A helical minibinder meets a bacterial Nudix hydrolase domain

Our target is a Nudix hydrolase domain-containing protein from bacteria: MGTVGGGAGPTALRRDLTDIRVDFIDAYLLRPGGSGLEVLVLRRAAGGRSPGSWETVHGHIEPGETPVQAALRELHEETGLDPLRFYNVSRVEAFYRHQTNEIVLIPVFAGVVDGRAVVRHSAEHDRAEWLEVREAGARFSWPRERRALDDVLSILGSGEAGLLEDVLRVS

Our starting design is a minibinder of 76 residues: HDDDDDESEEERRRRREIRILELDAELQELFARYFAVQRRLKAAGGNSPALKAEARELVRRIARLNKQLQALLAEQ

The binder lays two helices across a long site. At one end are target strands bearing I20, V22, L105 and P107. In the middle, target N88 through V92 offer hydrogen bonds. At the other end, binder F31, Y34 and V59 help cover a hydrophobic patch around target I155, L163 and L164.

Every structure and outcome here is computed, and none comes from an assay. Each mutant is built on the working design, the best so far.

We begin with E17N and L73K. Binding under these substitutions is predicted to be severely impaired. In the starting design, binder E17 rests on target I20, near the like charge of target D19, while binder L73 nestles among target V22, V92 and P107. The mutant cannot be placed reliably, so we can only infer that lysine's charge is unwelcome among those nonpolar side chains.

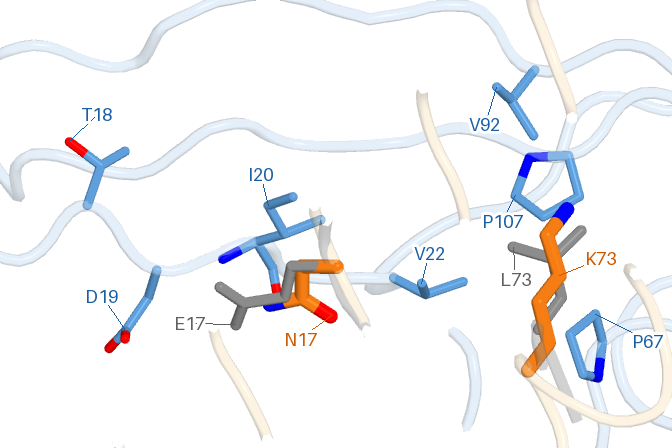
E17N and L73K on the earlier pose, near target D19, I20, V22 and P107, with old side chains gray, new ones orange and target residues blue. These views use one predicted model apiece and draw its polar contacts as dashes; the discussion ignores those that don't recur across predictions.

With V59E and N66Q in place, predicted binding falls sharply, and no dependable pose emerges. Binder V59 ordinarily touches target L163 and L164, and binder N66 hydrogen-bonds to target N88, S90 and the V167 backbone. A carboxylate beside leucines could be costly, and so could a longer amide that overshoots its partners.

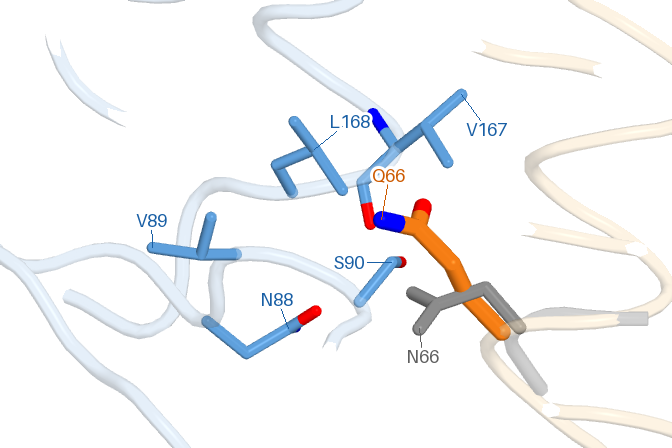
N66Q on the earlier pose, beside target N88, S90 and V167.

Should the binder carry I20W and A74W, its affinity is expected to fall steeply. Binder I20 lies against target L105, and binder A74 against target T66. Either tryptophan may be too bulky, though the mutant's placement is too uncertain to tell.

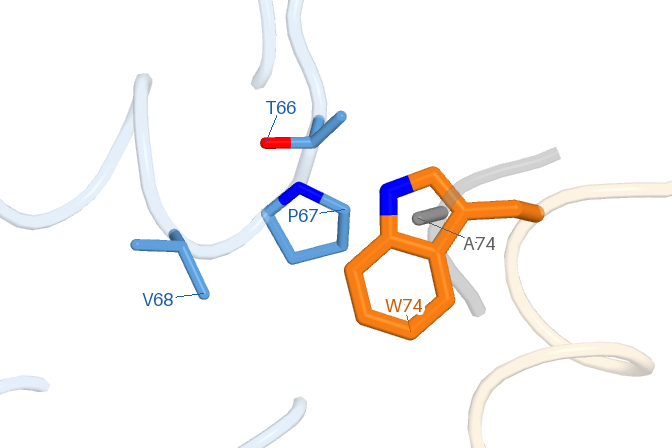
A74W beside target T66, P67 and V68.

Now the binder is altered by L27I and Q70M. Its modelled grip is kept about as it was. Either side chain at binder position 27 only grazes target S90. Binder M70 gives up glutamine's hydrogen bond to target N88 but still leans on that residue. Elsewhere, binder Q28 gains a bond to the target S90 backbone, and binder L73 slips off target V92. The bond from position 70 seems dispensable, but without a gain we keep the starting design.

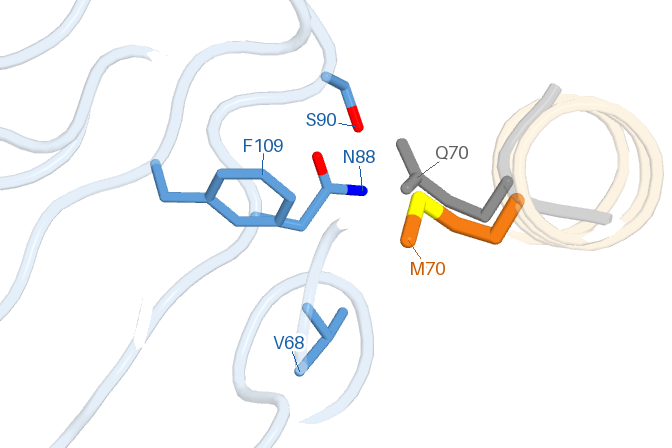
Q70M near target V68, N88 and F109.

The mutant with D24W, F31V and V59Y is set against the working design, and its predicted binding is far inferior. Tryptophan cannot replace binder D24 as a hydrogen-bond acceptor for the target V92 backbone. Valine is much smaller than binder F31, which spans target S90, I155, L164 and L168, while tyrosine adds bulk beside target L163 and L164. With no trustworthy pose, all three remain suspects.

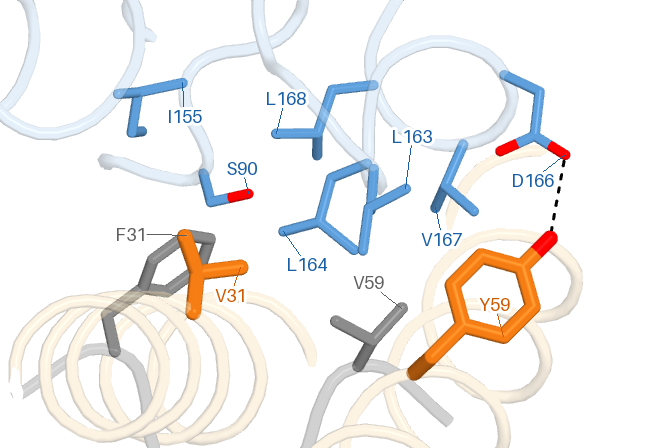
F31V and V59Y around target I155, L163, L164 and L168.

Under R14P, I20N and A74M, computed binding is greatly impaired, and the binder finds no convincing position. In the working design, binder R14 hydrogen-bonds to the target T18 backbone. Proline cannot offer that bond and tends to break helices. Asparagine also puts a polar group where isoleucine meets target L105, and methionine needs more room by target T66. Any of these could contribute.

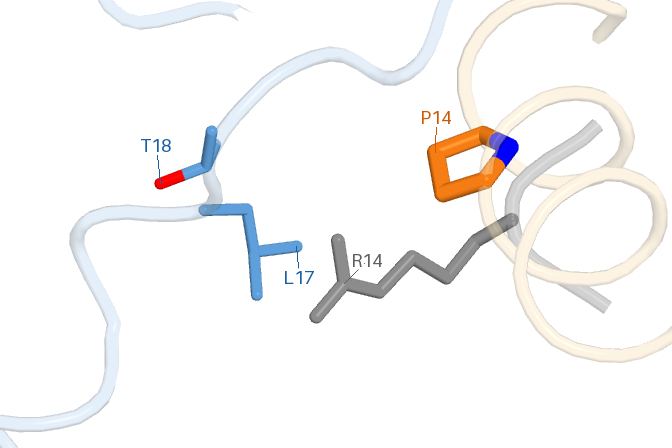
R14P beside target L17 and T18.

With Y34M, Q70S and L73F in place, predicted binding drops a long way. Binder M34 keeps tyrosine's contact with target L163 but loses target L164. Binder S70 still hydrogen-bonds to target N88 but no longer rests against it. Binder F73 keeps leucine's partners and adds target P67, while binder A74 leaves target T66. Thinner packing may matter, but contacts are gained too, and they do not readily explain so large a drop.

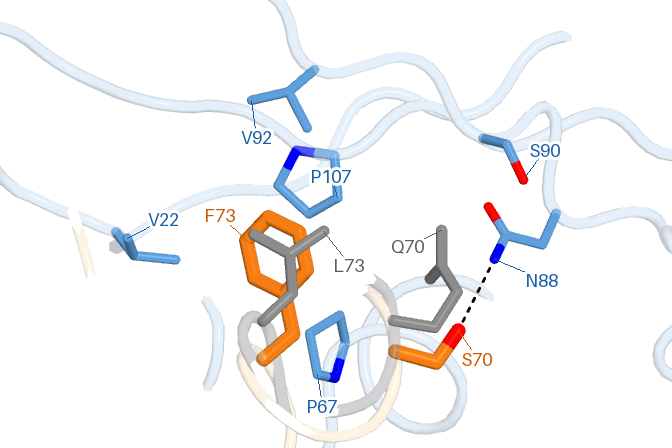
L73F and Q70S among target V22, P67, N88, V92 and P107.

Should the binder carry E10V, E17W and Q70K, its affinity is predicted to fall. Binder position 10, previously free, now brushes target R14 and L17. Binder W17 removes the repulsion with target D19 and lies on target I20 and I103, which looks helpful. But binder K70 loses the hydrogen bond and close fit to target N88, and packing against target V92 and T66 thins. Those losses may outweigh the gain.

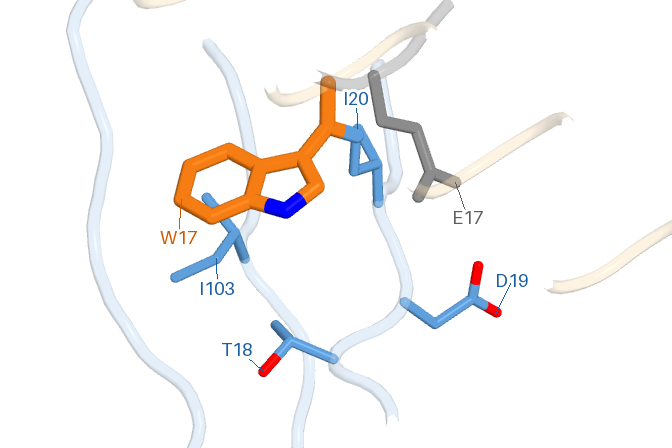
E17W near target D19, I20 and I103.

Next the binder is altered by D24N, Q70L and A74Y. Its predicted grip is essentially unchanged. Binder N24 keeps the bond to the target V92 backbone, as an amide oxygen can. Binder L70 touches target N88 without a hydrogen bond, much as methionine does. Binder Y74 extends from target T66 to P67 and V68, while binder L73 loses target V92. None of these substitutions is carried forward.

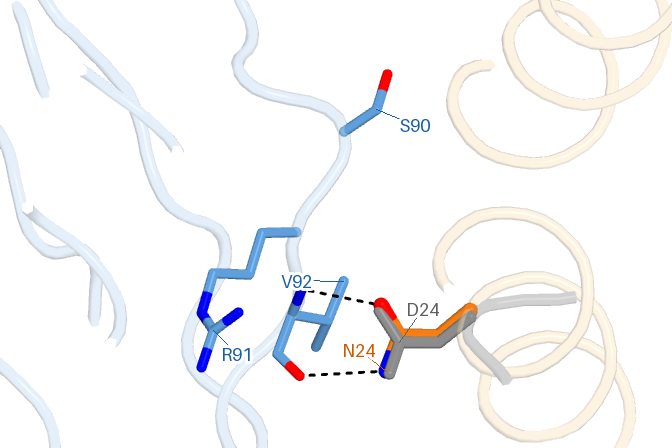
D24N beside target S90, R91 and V92.

We set the mutant with E17Y, F31K and N66S against the working design, and its computed binding is superior. Binder Y17 sheds the charge near target D19 and covers target I20 and L105. Binder K31 trades phenylalanine's hydrophobic contacts for a salt bridge with target D151 and hydrogen bonds to the backbone of target V89 and S90. Such partners plausibly repay the cost of bringing a charge into an interface. Binder S66 retains only the bond to target S90, while binder Q28 gains bonds to target R91 and the S90 backbone. We cannot divide the credit, and all three substitutions enter the working design.

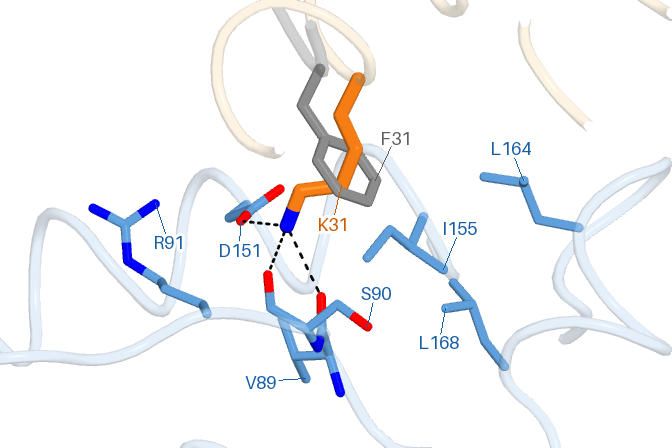
F31K among target V89, S90, D151 and I155.

Binding under E10I and Q28M is predicted to be heavily impaired. Binder position 10 only skims target L17, before and after. Methionine, however, cannot make binder Q28's bonds to target S90 and R91, and finds no lasting contact. That is the likelier cause, although binder R14 also loses its bond to target T18.

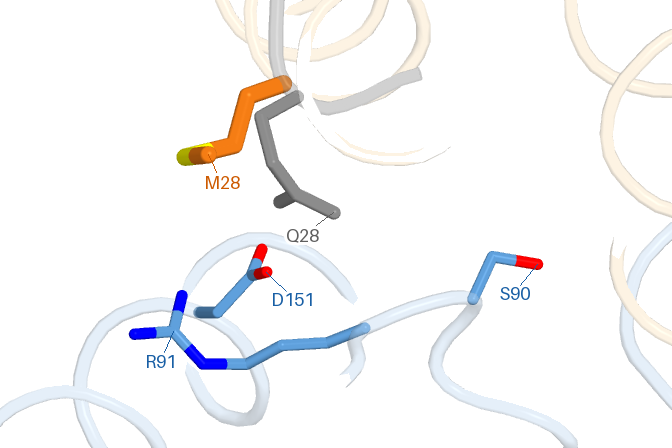
Q28M near target S90, R91 and D151.

With Y17N and S66N in place, predicted binding rises. Binder N17 keeps tyrosine's contacts with target I20 and L105 and adds a hydrogen bond to the target I20 backbone. Restoring binder N66 recovers the bonds to target N88 and the V167 backbone. Short amides seem to suit both places, and both are carried forward. Recall that E17N fares badly alongside L73K. Suspicion there now falls more firmly on the lysine, though the background differs.

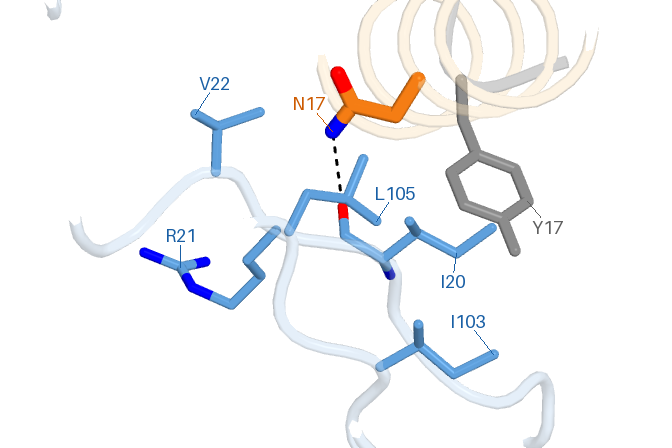
Y17N beside target I20, R21 and L105.

Should the binder carry E10K and D24N, its affinity is expected to hold steady. Neither residue at binder position 10 has a stable partner, and binder N24 preserves aspartate's packing and backbone bond at target V92. Position 24 apparently needs no negative charge. The working design stays as it is.

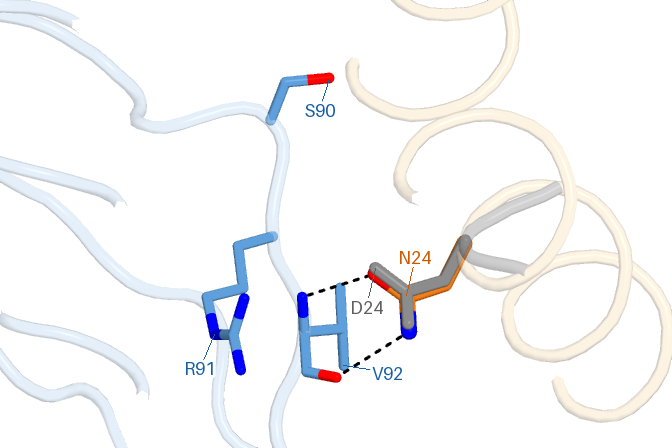
D24N with target S90, R91 and V92.

The binder is now altered by E10D, K31Q and Q76W. Its modelled grip is loosened greatly. Binder position 10 remains out of contact, and tryptophan at position 76 rests on target T66 instead of V22, which binder L73 also loses. Binder Q31 forfeits the salt bridge to target D151 and the bonds to target V89 and S90, and hardly reaches its neighbours. Losing that network is a plausible cause, but it is not tested alone.

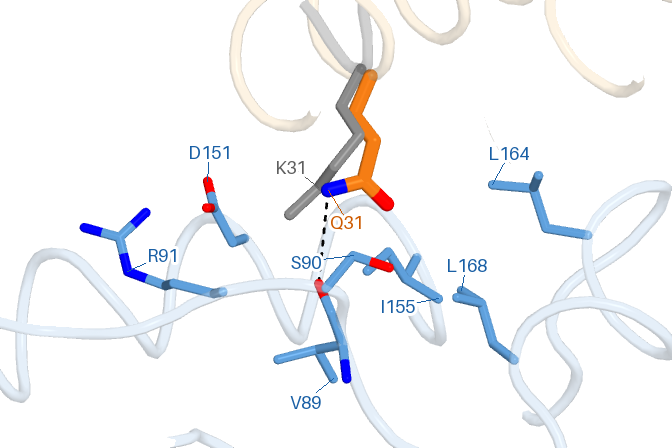
K31Q among target V89, S90, D151 and I155.

Set against the working design, the mutant with L73P and A74E is far inferior in predicted binding, and has no reliable pose. Proline removes the leucine that meets target V22 and P107 and may distort the helix. Glutamate adds charge where alanine only just reaches target T66 and P67. Either could disturb this end of the interface.

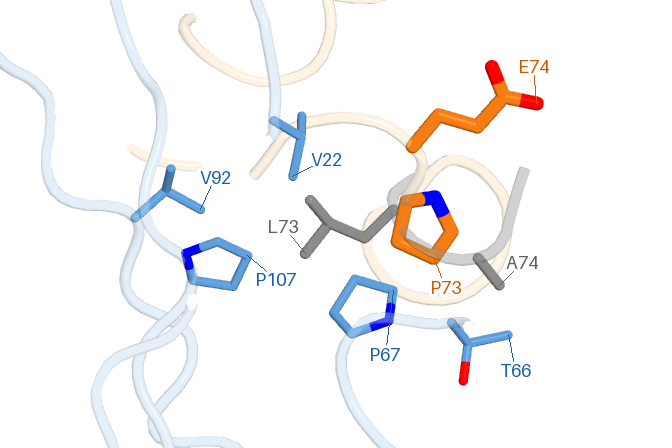
L73P and A74E on the earlier pose, near target V22, T66, P67 and P107.

Binding under R13Y and A63W is predicted to be preserved. Binder R13 forms a salt bridge with target D19 and a bond to the target I20 backbone, but sits near the positive target R21. Tyrosine instead lies on target R21 and bonds to the target V22 backbone, perhaps an even trade. Binder W63 touches target V167, as alanine does. Neither substitution is kept.

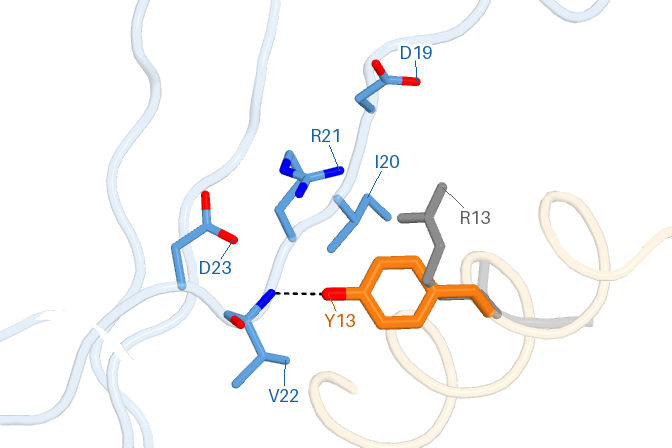
R13Y beside target D19, I20, R21 and V22.

The best design overall differs from the start by just E17N and F31K, and is predicted, with a confidently modelled interface, to bind far better: HDDDDDESEEERRRRRNIRILELDAELQELKARYFAVQRRLKAAGGNSPALKAEARELVRRIARLNKQLQALLAEQ

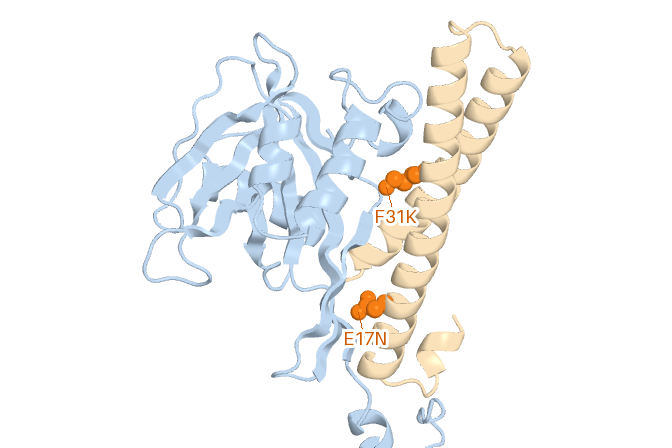
The whole final complex, with the target pale blue, the binder pale orange, and the E17N and F31K side chains as orange spheres.

So what does this target want? The predictions favor polar side chains that reach its backbone: asparagine at binder position 17 for target I20, aspartate or asparagine at 24 for target V92, and glutamine at 28 for target S90. They favor lysine at 31, bridging target D151 and the V89 and S90 backbone, and asparagine at 66 for target N88, S90 and V167.

Around those bonds they favor hydrophobic cover, with binder Y34, F35, V59 and I62 over target I155, L163 and L164, and binder I20 and L73 on the target's strands. Binder positions 10, 13, 27, 63, 70 and 74 each tolerate some change. Since the substitutions come in groups, the cautions are inferences: avoid charge at binder positions 59 and 73, proline in the contacting helices, and side chains that abandon the hydrogen bonds at 24, 28 and 31.